Mutating a minibinder against Hypoxic response protein 1

The target is Hypoxic response protein 1 from Endozoicomonas, possibly a single domain of it: MKLLVKDCVNTQIEPLNTHMMLTEAVEKLLDSGLTGLPVIDDQSQLKGFLSEQDCLQQLLKDSYHCDDLTLVSDLMHKEPLAVDINDSIIELAQTMTGNKPKVYPVLEDGVLIGIVTRRDIMTALNSELQNCQKVV

The starting binder is: GLEEKLKLQIEKMKILLPKLAKHAMDWFKENTKDLDPNNEEDRKEFKRILRIFVKNFFKEAGKIVEHFTKKMEKLIEEALQ

Predicted starting complex, target first:
């Protein structure tokens, strides 16, 4: 049985945009319940990734100076690790050992279609294990 | 006082709007750099990209202006209390 990213991709996310003010992006991130969101440009090309941790650190700096001048493009990680919809979940999970991201943008033919999280992968693998009768 | 607080909001807009404009122009240049003005299909693509650029730039600039307008209105209301 093959587990592919397409079998657990979450396509119901609203990505951030490079030109958003940080305060708007934080509200969208909080509403999403995710620890980070992909960032796209005006042609929906994946341009970056913005994490909850990075937002928190910047908000602390901005609050200290009462500074509301940060755009998403100023703060985002510009070379996000992304996966393809046909990538193996097993192989992806093997690469997630260590300090790798908890949320991965998912591409289909180079176009952002959603995300897959560490929790999604854990759920899929746990379900596979629970349904597995393979022994020996 | 109030005047100084209002001037600060205006100065913040003078910083942020050029940053937005630079980002928008860099995006426009990147997405049009390979288009040939002598090719009709490339001229259509240029016009499509130009429309996206203009529409979205002014939309986002409007959000920035609205943000600082609201902050200035709050400052005025507090000063009139």
């Amino acid at each position: 049985m093959k587990l592919l990213v397409k079998d657990c991709v979450n396509t119901q996310i609203e990505p951030l945009n490079t030109h958003m003010m940080l305060t708007e992006a934080v509200e969208k991130l909080l509403d999403s319940g995710l620890t980070g969101l992909p960032v796209i440009d005006d042609q929906s090309q994946l341009k970056g990734f913005l994490s909850e941790q990075d937002c928190l650190q910047q908000l602390l700096k901005d609050s200290y100076h009462c500074d509301d001048l940060t755009l998403v493009s100023d703060l985002m990680h510009k070379e996000p690790l992304a996966v393809d919809i046909n990538d193996s979940i097993i192989e992806l999970a093997q690469t997630m050992t260590g300090n790798k991201p908890k949320v991965y943008p998912v591409l289909e033919d180079g176009v952002l279609i959603g995300i897959v999280t560490r929790r999604d992968i854990m759920t899929a693998l746990n379900s596979e294990l629970q349904n597995c009768q393979k022994v020996v | 006082g109030l005047e100084e607080k209002l001037k600060l909001q205006i100065e913040k807009m003078k910083i942020l709007l050029p940053k937005l404009a630079k980002h928008a122009m860099d995006w426009f240049k990147e997405n049009t750099k390979d288009l040939d003005p002598n090719n009709e299909e490339d001229r259509k693509e240029f016009k499509r990209i130009l429309r996206i650029f203009v529409k979205n730039f002014f939309k986002e600039a409007g959000k920035i202006v609205e943000h600082f307008t609201k902050k200035m209105e709050k400052l005025i209301e507090e000063a009139l209390q």

All structures and binding effects here are computed rather than measured, with each design judged by a model's score for its interface.

Round 1. L75A leaves predicted affinity about the same. L75, in the binder's second helix, has no stable contact with the target. The alanine variant cannot be placed with confidence, so its contacts are unknown. The starting design remains the template.

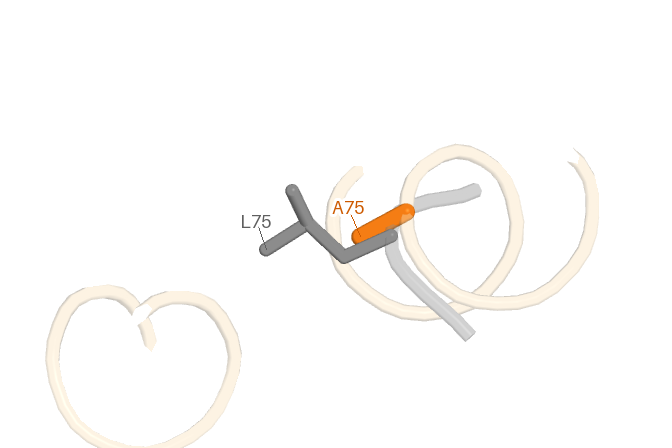
L75A, with no target residue near enough to draw; close-ups show the old side chain in gray, the new one in orange and target residues in blue. In every panel, a dashed line is a polar contact in that particular model; the text goes by what most predictions agree on, which may be fewer bonds.

Round 2. E60H, in helix 2, is predicted to boost binding greatly. The glutamate rests against target H19 but lies near target E24, another negative charge. Histidine keeps the H19 contact and hydrogen-bonds to target D42, a bond that binder N56 gives up, while binder F68 gains contact with target M21. Relief of charge repulsion probably contributes. This variant becomes the template.

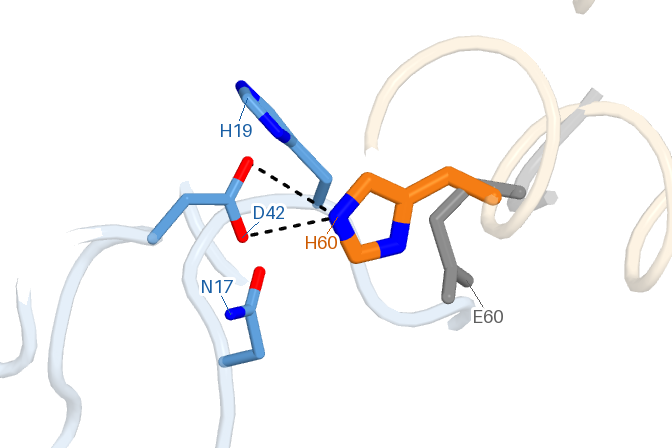
E60H with target N17, H19 and D42.

Round 3. N31H is far inferior by the score. The asparagine, in helix 1, hydrogen-bonds to target Q43, whereas histidine only grazes target D41 and Q43. Binder R48 also loses its bond to Q43, suggesting that the ring disturbs a small polar network. The template is unchanged.

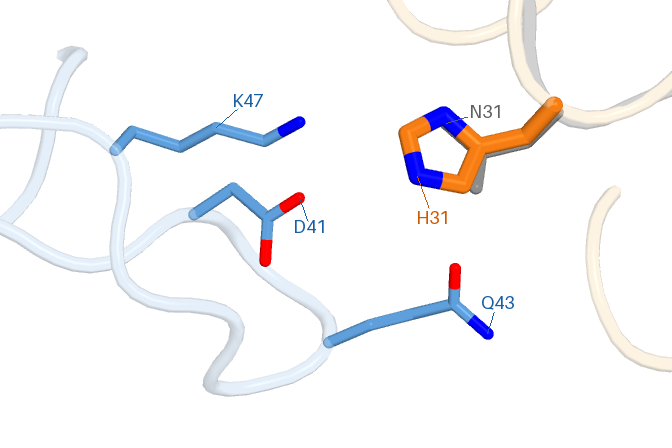
N31H with target D41, Q43 and K47.

Round 4. K19M+W27F gives much lower predicted affinity and is dropped. In helix 1, binder K19 forms a salt bridge with target D74, hydrogen-bonds to the backbone of target L69 and lies against target L71. Binder W27 touches target D41 and Q43 and hydrogen-bonds to D41. Neither replacement side chain can make those polar bonds, but the variant has no reliable pose, and the two effects cannot be separated.

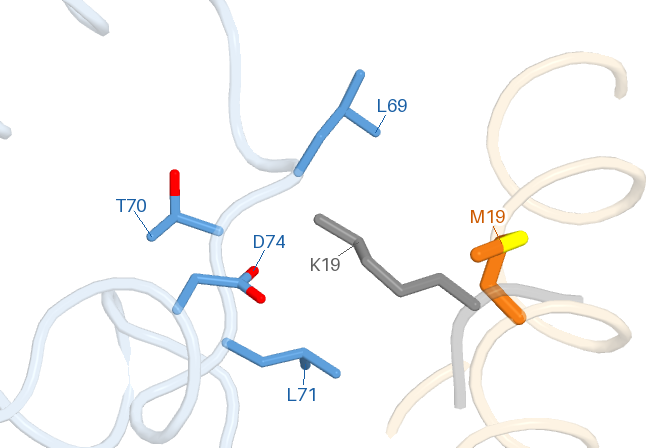
K19M laid onto the template's pose, with target L69, T70, L71 and D74.

Round 5. For R48L+N56H, both in helix 2, the predicted effect is strongly negative. Leucine loses the arginine's hydrogen bond to target Q43 and finds no lasting contact. Histidine touches target D42 as the asparagine does, and binder F68 loses contact with target M21. The missing bond is a plausible cause, though neither mutation is tested alone. The template stays.

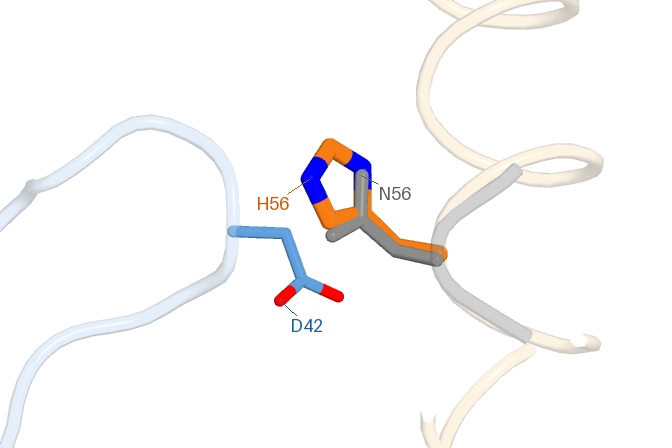
N56H with target D42.

Round 6. I52W is expected to be a much weaker binder and is set aside. The isoleucine, in helix 2, sits against target D42. Tryptophan may be too bulky there, although the modelled complex is too uncertain to show a clash.

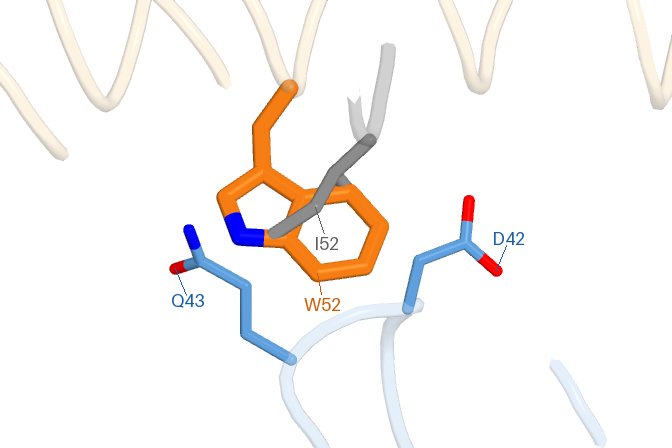
I52W with target D42 and Q43.

Round 7. K19W is predicted to diminish binding sharply, so the lysine stays. No dependable pose emerges, but this time the loss belongs to binder position 19 alone. Tryptophan offers ample surface for packing, yet lacks the charged, flexible tip that reaches target D74 and the L69 backbone.

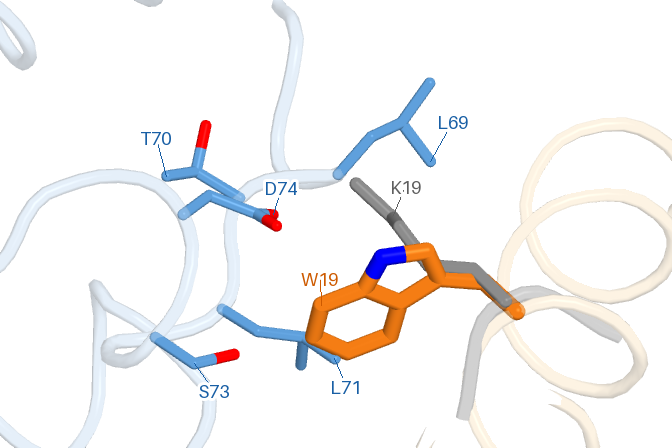
K19W laid onto the template's pose, with target L69, T70, L71, S73 and D74.

Round 8. With N56Y+I64H, predicted affinity is far lower, and neither mutation is kept. In helix 2, binder N56 touches target D42 and binder I64 packs against target M21. Tyrosine adds bulk at one site, and histidine puts polarity beside a methionine at the other. Either could hurt; the pose is too uncertain to tell.

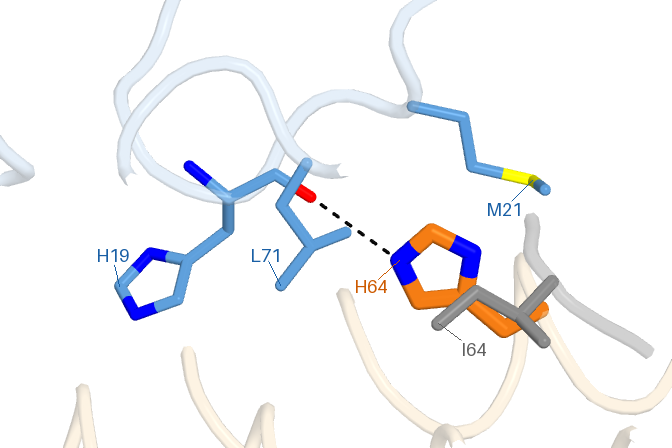
I64H with target H19, M21 and L71.

Round 9. A24L is inferior by the score and is not carried forward. The alanine, in helix 1, only brushes target H19, while leucine packs against it. The contacts do not explain the loss, but they show that added packing need not help.

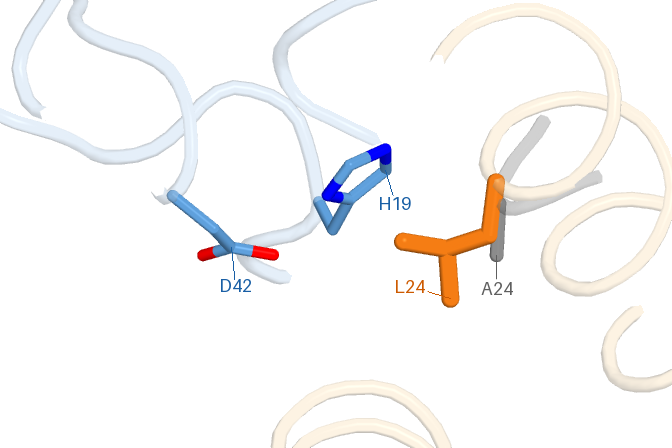
A24L with target H19 and D42.

Round 10. The predicted effect of K19Y+N31Q is large and negative, leaving the template as it is. Tyrosine cannot reproduce the lysine's salt bridge to target D74, and glutamine lengthens the side chain that hydrogen-bonds to target Q43. The variant's placement is unreliable, and the share due to each mutation is unknown.

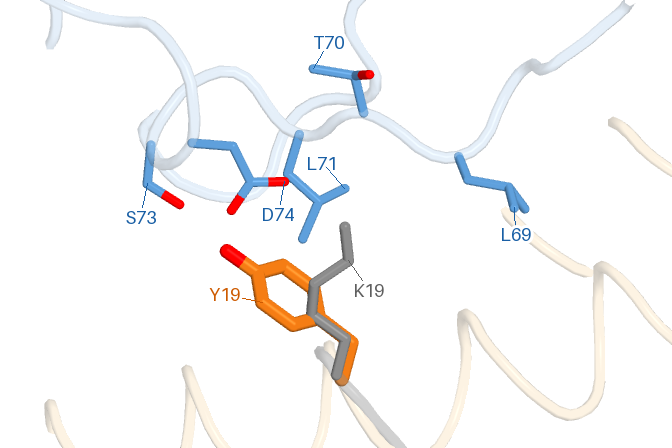
K19Y laid onto the template's pose, with target L69, T70, L71, S73 and D74.

Round 11. I52V is about level with the template by the score and does not replace it. Valine keeps the isoleucine's contact with target D42. Taken with round 6, this suggests that the site tolerates a slightly smaller side chain more readily than a much larger one.

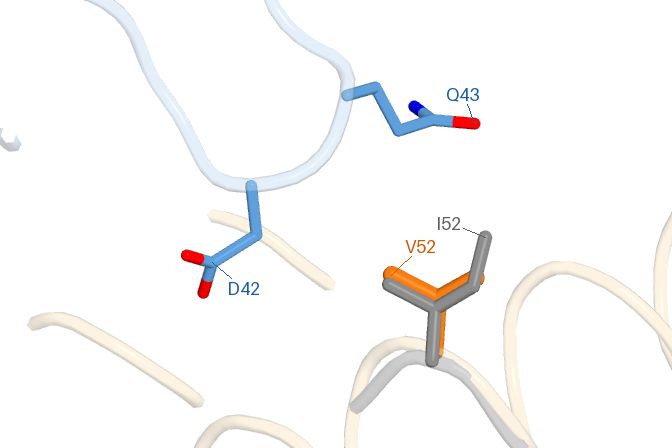
I52V with target D42 and Q43.

Round 12. N56Q+F68L is expected to be a weaker binder and is dropped. Glutamine still touches target D42, but leucine, in helix 2, loses the phenylalanine's packing against target M21 and D68. Binder K12 trades its hydrogen bond to the target C66 backbone for packing on target D68, binder L16 leaves target L71, and binder H60 gains a hydrogen bond to target H19. Losing the aromatic ring may loosen this end of the interface, though that mutation is not isolated.

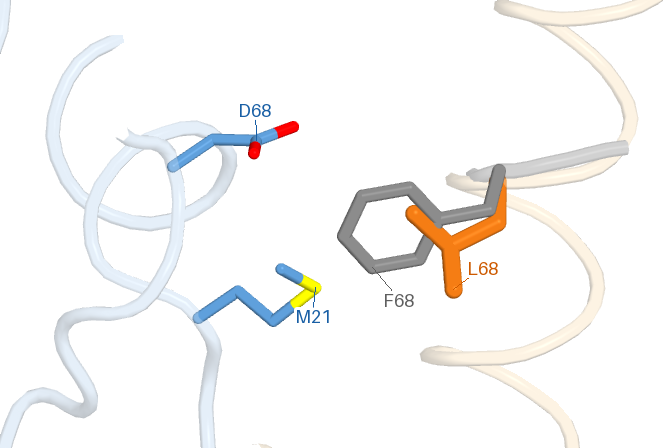
F68L with target M21 and D68.

Round 13. K19F gives far lower predicted affinity, and the template is retained. Again no trustworthy pose results. Every replacement tried at binder position 19 removes the positive charge, which suggests that packing against target L71 cannot make up for the lysine's bonds to target D74 and the L69 backbone.

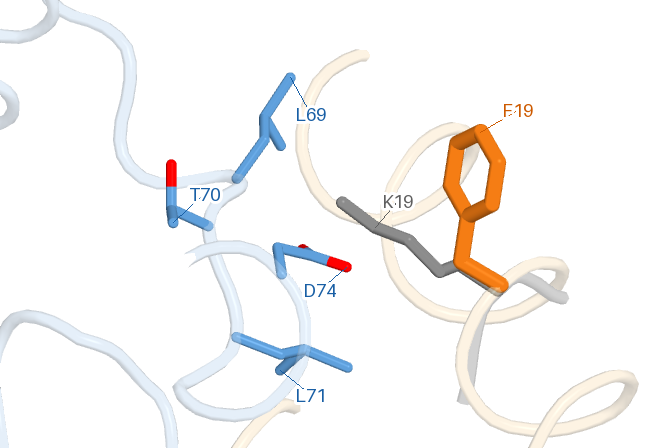
K19F laid onto the template's pose, with target L69, T70, L71 and D74.

Round 14. W27E+E73M is superior by the score and becomes the template. Glutamate at binder position 27 gives up the tryptophan's hydrogen bond to target D41 and its contact with target Q43. It still touches D41 and now hydrogen-bonds to target T18 and H19, despite the nearby negative charges of target D41 and D42. Binder N31 switches its hydrogen bond from Q43 to D41, binder I49 meets Q43, and binder K19 packs against target D74. Position 73, in helix 2, has no steady contact either way, so W27E is the likelier cause, though it is not tested alone.

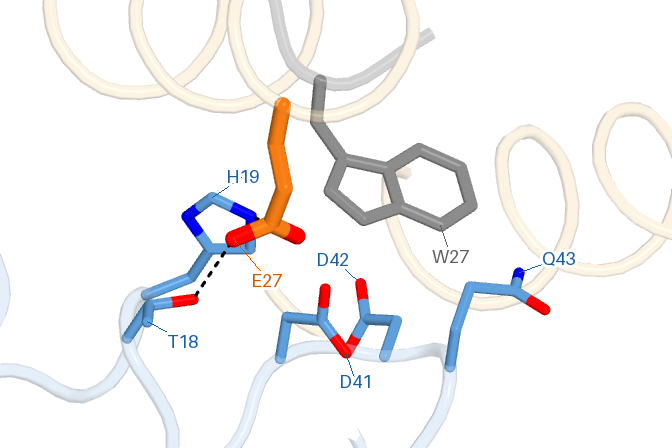
W27E with target T18, H19, D41, D42 and Q43.

Round 15. H23S+H60R is predicted to diminish binding greatly and is not kept. Binder H23, in helix 1, hydrogen-bonds to target S73 in this template, but serine scarcely reaches it. Arginine at position 60 touches target H19 and M20 and forms a salt bridge with target E24, while the bond to target D42 passes back to binder N56. Binder K19 and I52 lose packing on target D74 and Q43, respectively. The new salt bridge does not rescue the pair, and either mutation could be responsible.

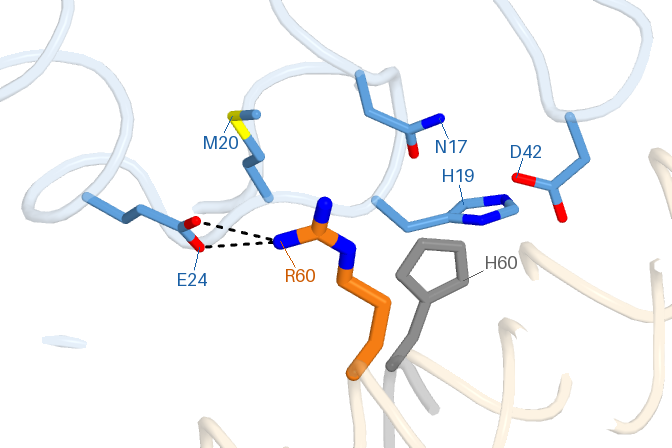
H60R with target N17, H19, M20, E24 and D42.

Round 16. H60Y gives higher predicted affinity and is adopted as the template. Tyrosine loses the histidine's hydrogen bond to target D42 but spreads across target N17, H19 and M20, and binder N56 takes over the D42 bond. Binder L20 gains contact with target L71, binder H23 moves its bond from target S73 to D74, and binder I52 leaves target Q43. A broad, uncharged ring seems to suit this stretch of target loop.

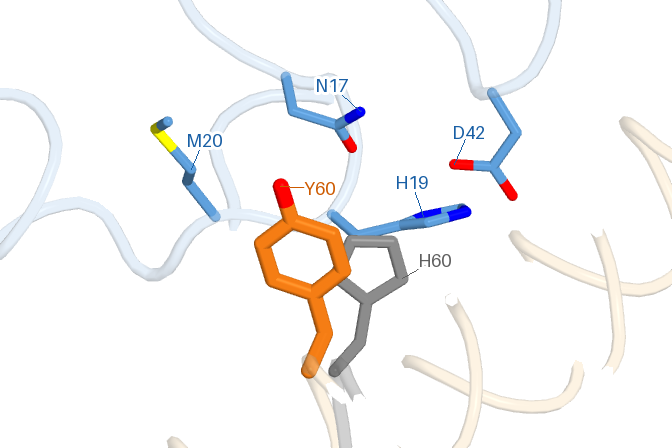
H60Y with target N17, H19, M20 and D42.

Round 17. N39S has an essentially neutral predicted effect, so the template stays. The position lies in the loop between the binder's helices, where neither side chain makes lasting contact with the target.

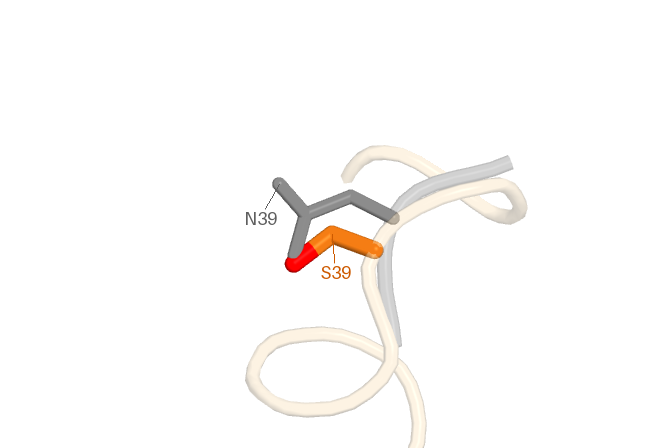
N39S, with no target residue near enough to draw.

Round 18. K47E+M73E leaves predicted affinity about unchanged and is not adopted. Neither helix 2 position engages the target steadily, before or after, although binder H23 shifts its bond from target D74 back to S73. Restoring E73 at no apparent cost supports W27E as the source of the gain in round 14, though K47E keeps this from being a clean test.

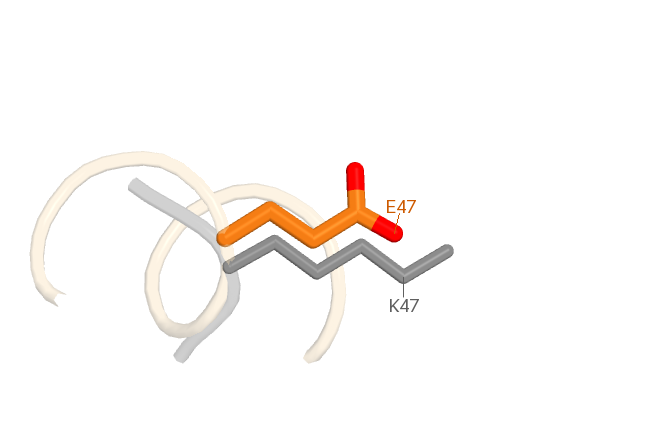
K47E, with no target residue near enough to draw.

The best design is the one from round 16, carrying W27E+E60Y+E73M relative to the start. It is far superior to the start by the score, and its interface is predicted with confidence. Its sequence is: GLEEKLKLQIEKMKILLPKLAKHAMDEFKENTKDLDPNNEEDRKEFKRILRIFVKNFFKYAGKIVEHFTKKMMKLIEEALQ

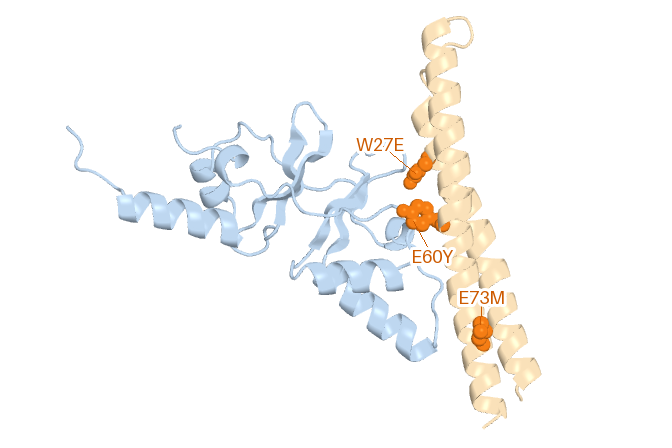
The final complex, with the target in pale blue, the binder in pale orange and side chains that differ from the start as orange spheres.

The predictions favor a binder that surrounds a hydrophobic center with well-placed polar groups. The clearest preferences are lysine at binder position 19, reaching target D74 and the L69 backbone, and an uncharged ring at 60, with tyrosine the best tried, covering target N17, H19 and M20. In the final model, binder I15, L16, L20, I64 and F68 supply nonpolar packing around target M21, L69 and L71. Binder K12, K63 and K71 pair with target D68 or E24, and binder H23 and H67 add hydrogen bonds, though none of these packing or polar residues is tested singly.

Along target T18 and D41 to Q43, the predictions favor hydrogen-bonding side chains, namely binder E27, N31, R48 and N56, with a modest aliphatic residue at 52. They disfavor hydrophobic replacements for binder K19, glutamate at 60, histidine at 31, and the extra bulk of leucine at 24 or tryptophan at 52. The mutations tried at binder positions 39, 47, 73 and 75, which lack steady target contacts, appear to matter little.